The target is a protein annotated as twitching motility protein PilT, possibly a single domain of it. The site combines helical surfaces with neighbouring loops, and the binder is a 120-residue nanobody. All structures and binding effects described here are computed from models, not measured.

Target sequence: MTSSDVPTNPTVLNTTVLSNFSSIDRVDVLAGLSGICTVPVVREELEAGVADHPYLSPAVDAIDECIPVAPISETVANREAIVRGHLDPGEAQAFALADVHDGRLLTDDGDARSFSKEQGVTVVGSVGVLLAAIDAGRIDEPTANEWLTTWIDDFGYYVPYRDISEYR

Starting nanobody: QVQLVESGGGLVQAGGSLRLSCAASGFTFSNNIMGWYRQAPGKQRELVAAISTSGSTNYADFVEGRFTISRGNAKNTVYLQMNSLSVEDTAVYYCATYDVNTEFGDTLYWGQGTQVTVSS

Backbone model:
């Protein structure tokens, strides 16, 4: 039985959060989230980026193996079309899936986060994922601090502290 | 809506001082991390200083004790005192806020920036 059903209340990954966890080779942390999925446009964006950014390969591999790509219903496609004036393509499709299915959007993109708040769609960033993973006992604070340091130093992540405890 | 309005930039000679201010509105100021970032032409934007809700400060290594971030919660304002300026400090300086205390997640918001130009 092939299933392409969207999880109830899905956790929808966009490119930015996938890129961050791919950069440290820990996409498995994302794959462990309840209701995790992504969307076809995000997969395409990651695949297109691998040649110039090899650190994206773990994200593409994870999508092939353990992060499902949600099917895009006509309802989601209609919502996506409406928001394309406000959001880039991957963000628009990921947002639309989360909105239609009463899920949450995982993104670090400021415009997508602001738009989602205005529309009443829950949004979580990479720092929020780290906090949730610590609270679940999947990683510890020193590990999260190491990953934050890598993101800030090597990948241009603009968060103001390297110590995860400052974000509580 | 979040608004951050920077002021206090301008032209200053090397060795001089400037005080930047950022007036904030549209959020509960005392609950947010505040920061200053800068961007020189052709370079990536970089953290200069941050101050947490508890007053804990963080400075980039290049600051080398020359700058001081502070916040006036009663005035919804964050400050950057910049001393001993050099030409390498020439950049647009952006006020920023980082909101981690909402159920909608974490977001970095920016002001429009204020130009600081240090002449030799």
């Amino acid at each position: 039985m092939t299933s392409s059903d969207v999880p109830t209340n899905p956790t929808v990954l966009n490119t930015t959060v996938l890129s961050n966890f791919s950069s440290i080779d820990r996409v498995d942390v994302l794959a462990g989230l309840s209701g995790i999925c992504t969307v076809p446009v995000v997969r395409e964006e990651l695949e297109a980026g691998v040649a110039d950014h090899p650190y994206l390969s773990p994200a593409v591999d994870a999508i092939d193996e353990c992060i499902p790509v949600a099917p895009i219903s006509e309802t989601v496609a209609n919502r996506e079309a409406i928001v394309r004036g406000h959001l880039d393509p991957g963000e628009a499709q990921a947002f639309a899936l989360a909105d239609v299915h009463d899920g949450r959007l995982l993104t670090d993109d400021g415009d997508a986060r602001s738009f989602s708040k205005e529309q009443g769609v829950t949004v979580v960033g990479s720092v929020g994922v780290l906090l949730a993973a610590i609270d679940a006992g999947r990683i510890d604070e020193p590990t999260a601090n190491e990953w934050l340091t890598t993101w800030i130093d090597d990948f241009g992540y603009y968060v103001p502290y390297r110590d995860i405890s400052e974000y509580r | 809506q979040v608004q951050l309005v920077e002021s206090g930039g301008g032209l200053v000679q090397a060795g001089g001082s400037l005080r930047l201010s950022c007036a904030a509105s549209g959020f509960t100021f005392s609950n947010n991390i505040m920061g200053w970032y800068r961007q020189a032409p052709g370079k990536q934007r970089e953290l200069v200083a941050a101050i947490s809700t508890s007053g804990s400060t963080n400075y980039a290594d290049f600051v080398e004790g020359r700058f001081t971030i502070s916040r006036g919660n009663a005035k919804n304002t964050v400050y950057l005192q910049m001393n001993s300026l050099s030409v390498e400090d020439t950049a647009v300086y952006y006020c920023a806020t980082y909101d981690v205390n909402t159920e909608f997640g974490d977001t970095l918001y920016w002001g429009q920036g204020t130009q600081v130009t240090v002449s030799s």

Numbering is sequential along each chain and follows no antibody scheme. Each variant is compared with the best design so far, called the template. Edited residues belong to the nanobody, and the partners they touch belong to the target.

Variant 1, T102Y/L108F, alters CDR3, where T102 has no stable partner and L108 rests against target Y158. Predicted affinity rises, and this becomes the template. Y102 lies against target L33, R104, V124, G128, V129 and A132, and its backbone hydrogen-bonds to R104, while F108 only grazes R113. Burial of the tyrosine ring is the likelier cause, although neither edit is tested alone.

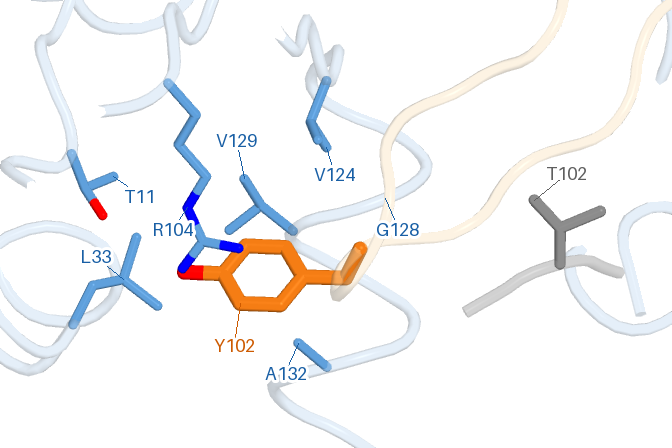
T102Y, with the old side chain (gray) overlaid on the pose of the new (orange), among target residues (blue) including R104, V124 and A132. Throughout, dashed lines are the polar contacts of just the one model drawn; the text counts only contacts that most of the models share.

Variant 2 is Y98W/V100L. Y98 contacts target P160 and Y167, and V100 contacts V127, L131 and Y167. The variant is a poorer predicted binder and is dropped. W98 loses Y167 and L100 loses L131, suggesting that larger side chains fit this hydrophobic patch less well.

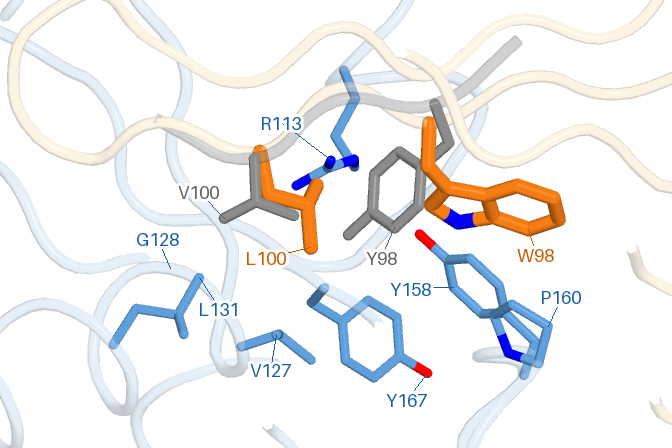
Y98W/V100L beside target V127, L131, P160 and Y167.

Variant 3, N58Q/Y102L, replaces the new tyrosine and lengthens N58 in CDR2, which hydrogen-bonds to the target P160 backbone and touches Y161. The calculation strongly disfavors it. No reliable binding pose emerges, so any explanation is tentative: glutamine may overshoot the backbone, and leucine may cover less surface than the ring.

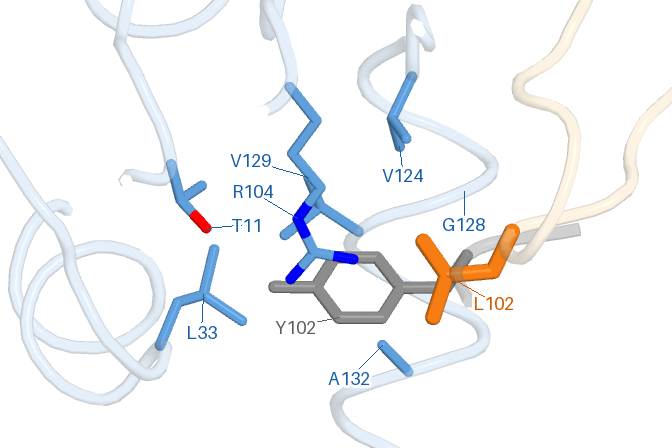
Y102L near target R104, V124, G128 and A132.

In variant 4, N101D/E103K, the original residues only brush target V124 and R104, respectively. The predicted effect is positive, and both edits enter the template. D101 remains marginal and K103 has no steady partner, but neighbouring Y102 trades target L33, V124 and V129 for L131 and a hydrogen bond to D135. The edits may act indirectly, through how the loop sits.

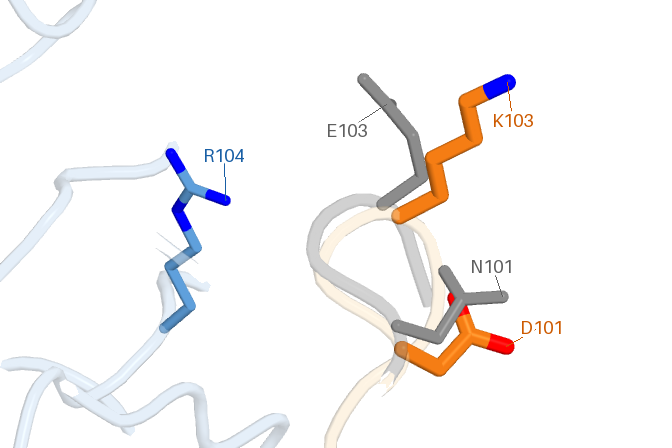
N101D/E103K near target R104.

Variant 5, V100Y/Y109N, changes the valine on the hydrophobic patch and a tyrosine lying along target S114, K117 and E118. Predicted affinity falls sharply. Y100 misses L131, and N109 keeps only K117, now with a hydrogen bond. Nanobody Y37 and S56 also lose hydrogen bonds, so a bulky ring at 100 may disturb the wider interface.

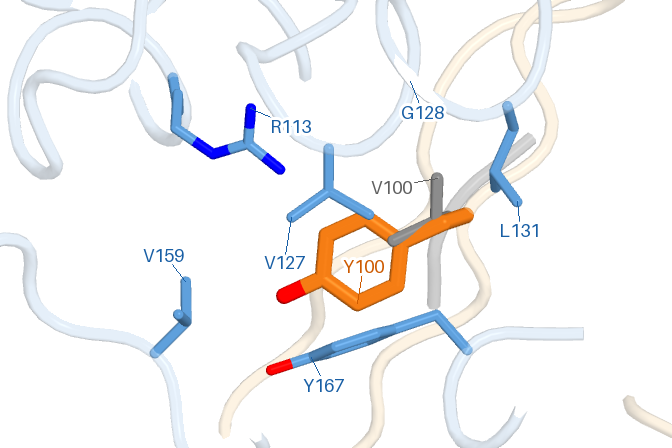
V100Y beside target V127, L131 and Y167.

Variant 6 is F104Y/D106S. F104 skims target T122, whereas D106 forms a salt bridge with R113, touches V124 and hydrogen-bonds to the backbones of V123 and G125. Predicted affinity is much lower. The nanobody shifts, leaving S106 against V127 and Y104 just reaching V124, while its D99 pairs with target R113. Neutral serine probably cannot anchor the loop as the carboxylate does.

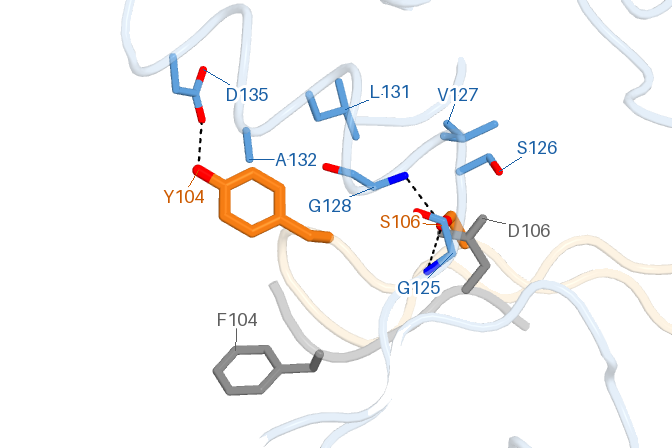
F104Y/D106S, with the old binder overlaid on the new pose, near target G125, V127 and L131.

Variant 7, V100K/Y102P/D106S, changes the same aspartate, the valine touching target V127, L131 and Y167, and the tyrosine bonded to R104 and D135. It is a far poorer predicted binder. In a displaced pose, K100 reaches target R168, P102 has no lasting contact and S106 hardly meets its former partners. Plausibly, lysine suits the nonpolar patch badly, and proline offers neither an aromatic ring nor a backbone NH.

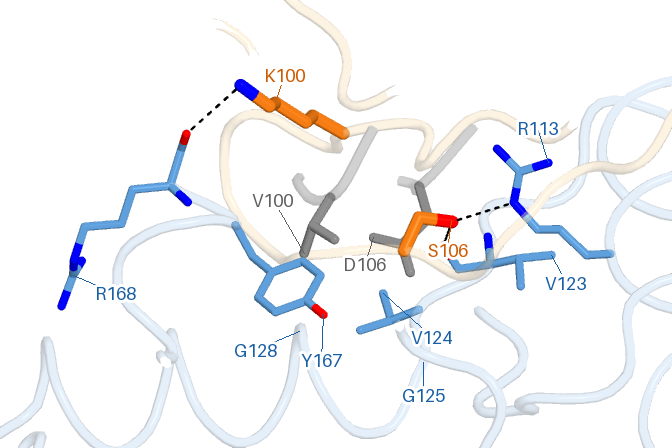
V100K/D106S with target R113, G125, Y167 and R168.

Variant 8, I33V/D106S, combines removal of the carboxylate facing target R113 with shortening of a CDR1 residue that touches Y161 and Y167. The predicted effect is strongly negative. The complex cannot be modelled with confidence; lost charge pairing and reduced packing could both contribute.

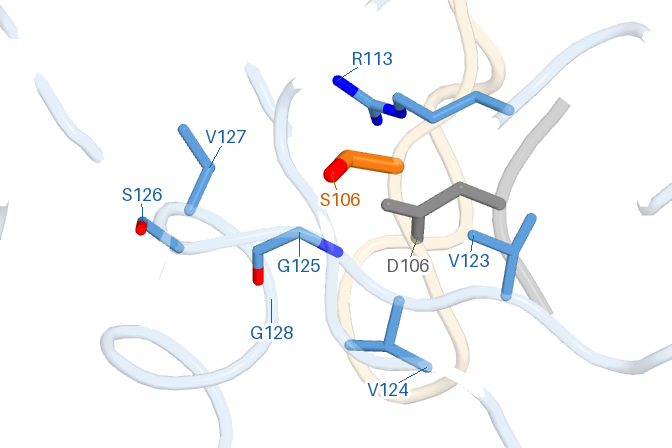
D106S, overlaid on the template pose, near target R113, V123 and G125.

Variant 9 is Y98Q/D106L. In the current template both original residues engage target R113, Y98 by a hydrogen bond and D106 by its salt bridge, and Y98 also contacts P160 and Y167. Predicted affinity drops steeply, and no dependable pose is found. Leucine resembles aspartate in shape but lacks its polarity, and glutamine probably replaces the ring's packing poorly.

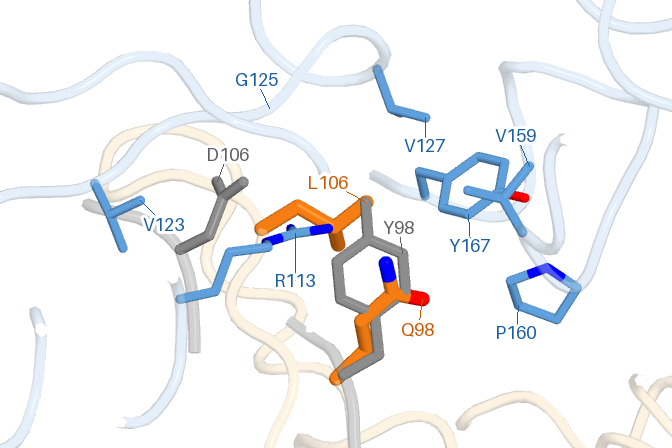
Y98Q/D106L, overlaid on the template pose, with target R113, P160 and Y167.

Variant 10, A50V/F104Y, enlarges an alanine set against target P160 and Y161 and adds a hydroxyl to the ring near T122. It is heavily disfavored by the calculation. Both positions keep their partners, yet hydrogen bonds disappear elsewhere, including that from nanobody Y37 to the target Y158 backbone. The branched valine may wedge the surfaces apart.

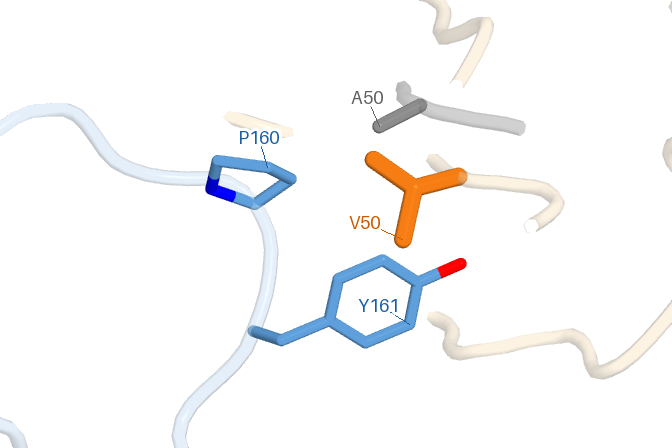
A50V beside target P160 and Y161.

Variant 11, N58L/Y98Q/Y102M, replaces side chains that hydrogen-bond to target P160, R113 and D135, respectively. Predicted affinity is far lower, and the nanobody's placement is uncertain. Removing aromatic packing and polar contacts together is a likely cause, but the edits cannot be separated.

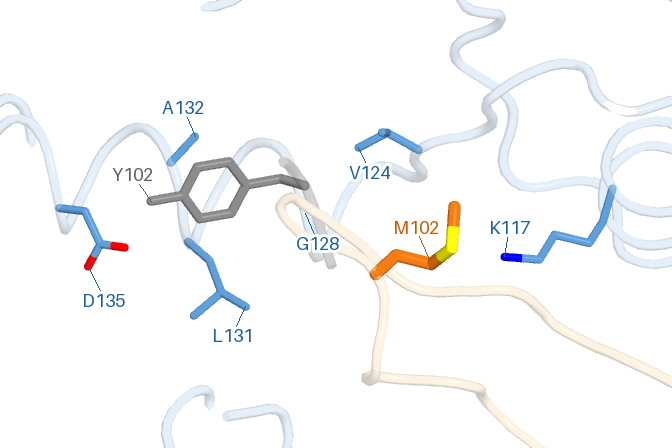
Y102M, overlaid on the template pose, near target G128, L131, A132 and D135.

Variant 12, G105E/T107G, edits residues that flank nanobody D106 and lightly touch target K117, with G105 also near T122 to V124. The predicted effect is large and negative. E105 gains a salt bridge with K117 and G107 stays peripheral, but nanobody Y98 loses target R113 and S56 loses its bond to E166. Relocating a glycine may alter the loop's shape at a cost the new ion pair cannot repay.

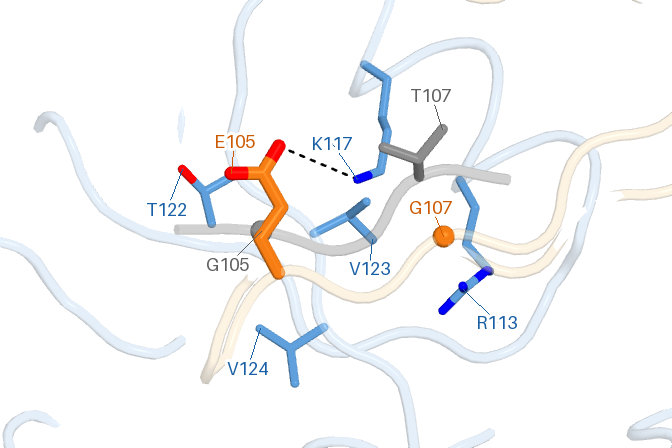
G105E/T107G with target R113, K117 and T122.

Variant 13 is S52I/D101L. S52 lies against target Y161 and bonds to it through its own backbone, while D101 scarcely reaches V124. This is a much poorer predicted binder, without a trustworthy pose. Isoleucine may crowd Y161, and leucine may be left exposed to solvent.

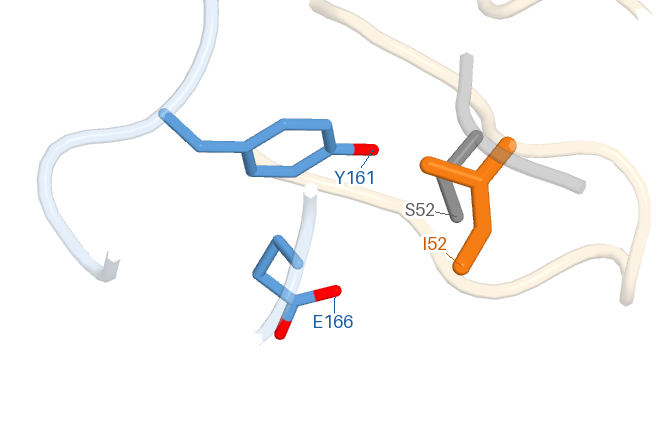
S52I near target Y161 and E166.

Variant 14, I33V/D106S/F108I, repeats the edits of variant 8 and also replaces F108, which now contacts target G110 and R113 and bonds through its backbone to S114. Predicted affinity again falls sharply, with no credible pose. The added edit evidently fails to rescue the other two, and its own effect is unresolved.

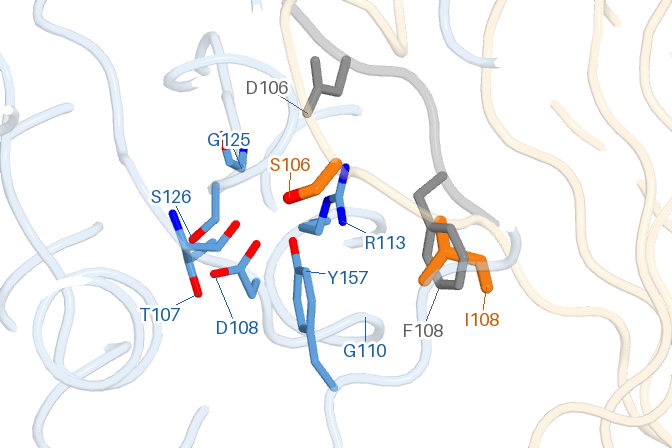
D106S/F108I, overlaid on the template pose, near target G110, R113 and G125.

Variant 15, Y98L/G105N/Y109F, changes the tyrosine contacting target R113, P160 and Y167, the glycine near T122, and the tyrosine along S114, K117 and E118. The calculation disfavors it by a wide margin. L98 retains only Y167, F109 only K117, and N105 makes glancing contacts. Nanobody Y102 also loses its backbone bond to target R104, so reduced packing and a disturbed loop may share responsibility.

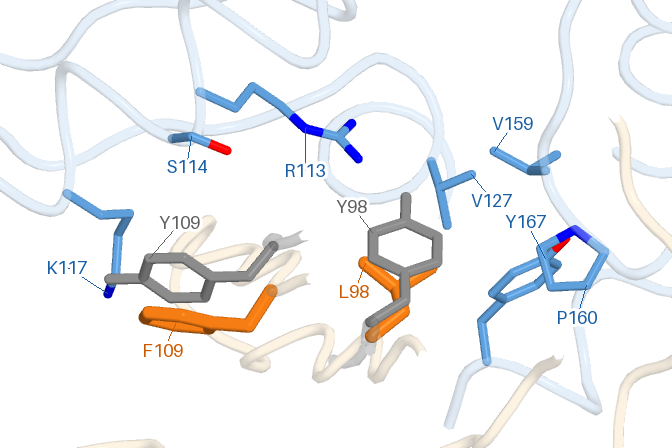
Y98L/Y109F with target R113, K117, P160 and Y167.

Variant 16 is I51T/F104T/Y109S. The I51 backbone bonds to target Y161, F104 brushes T122, and Y109 covers S114, K117 and E118. Predicted affinity is higher, and all three edits are kept. S109 hydrogen-bonds to S114, while T51 and T104 only graze Y161 and T122. A small hydroxyl side chain may suit this polar helix face, though the contacts do not fully explain the gain.

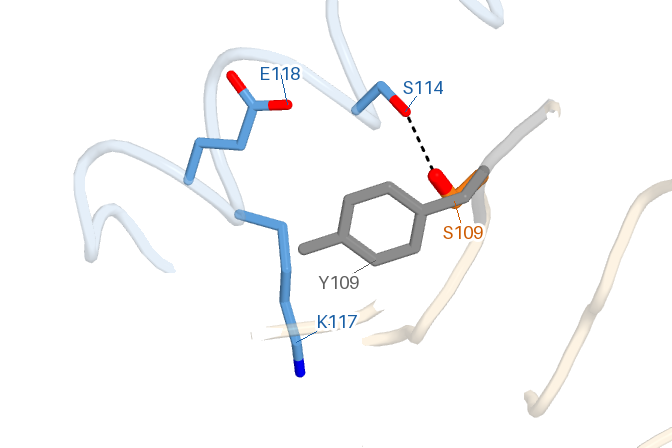
Y109S beside target S114, K117 and E118.

Variant 16 is the best design overall. It carries I51T/N101D/T102Y/E103K/F104T/L108F/Y109S and is a far better predicted binder than the start, with a confidently modelled interface.

Final nanobody: QVQLVESGGGLVQAGGSLRLSCAASGFTFSNNIMGWYRQAPGKQRELVAATSTSGSTNYADFVEGRFTISRGNAKNTVYLQMNSLSVEDTAVYYCATYDVDYKTGDTFSWGQGTQVTVSS

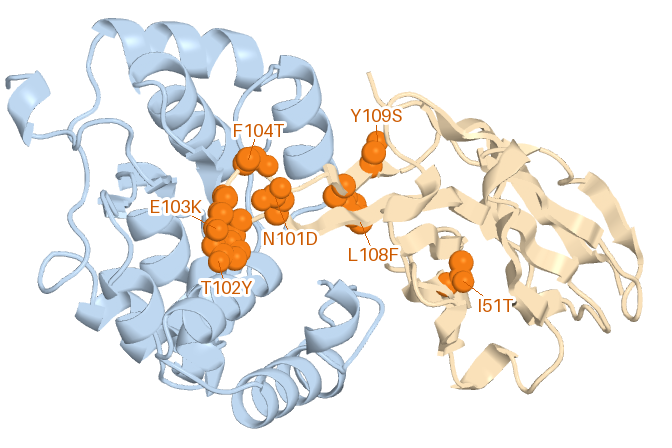
The final complex, with the target pale blue, the nanobody pale orange and side chains that differ from the start as orange spheres.

Because every variant combines edits, preferences at single positions remain inferences. In CDR3, the predictions favor tyrosine at 102 against the target helix from G128 to D135, and aspartate at 106 to engage R113 and the G125 backbone. They favor tyrosine at 98 between target R113, P160 and Y167, and a compact valine at 100 on V127, L131 and Y167. Phenylalanine at 108 and serine at 109 accompany the gains along the target helix from G110 to S114. Around target P160, Y161 and E166, the preferred nanobody keeps I33 and the small or polar A50, S52, S56 and N58, while its framework Y37 holds target Y158.

The predictions disfavor variants that add bulk at nanobody positions 50, 52 or 100, remove the charge at 106, or replace N58, Y98, Y102 or G105. They leave more room for polar substitutions at lightly engaged positions such as 101, 103 and 104, provided the central contacts survive.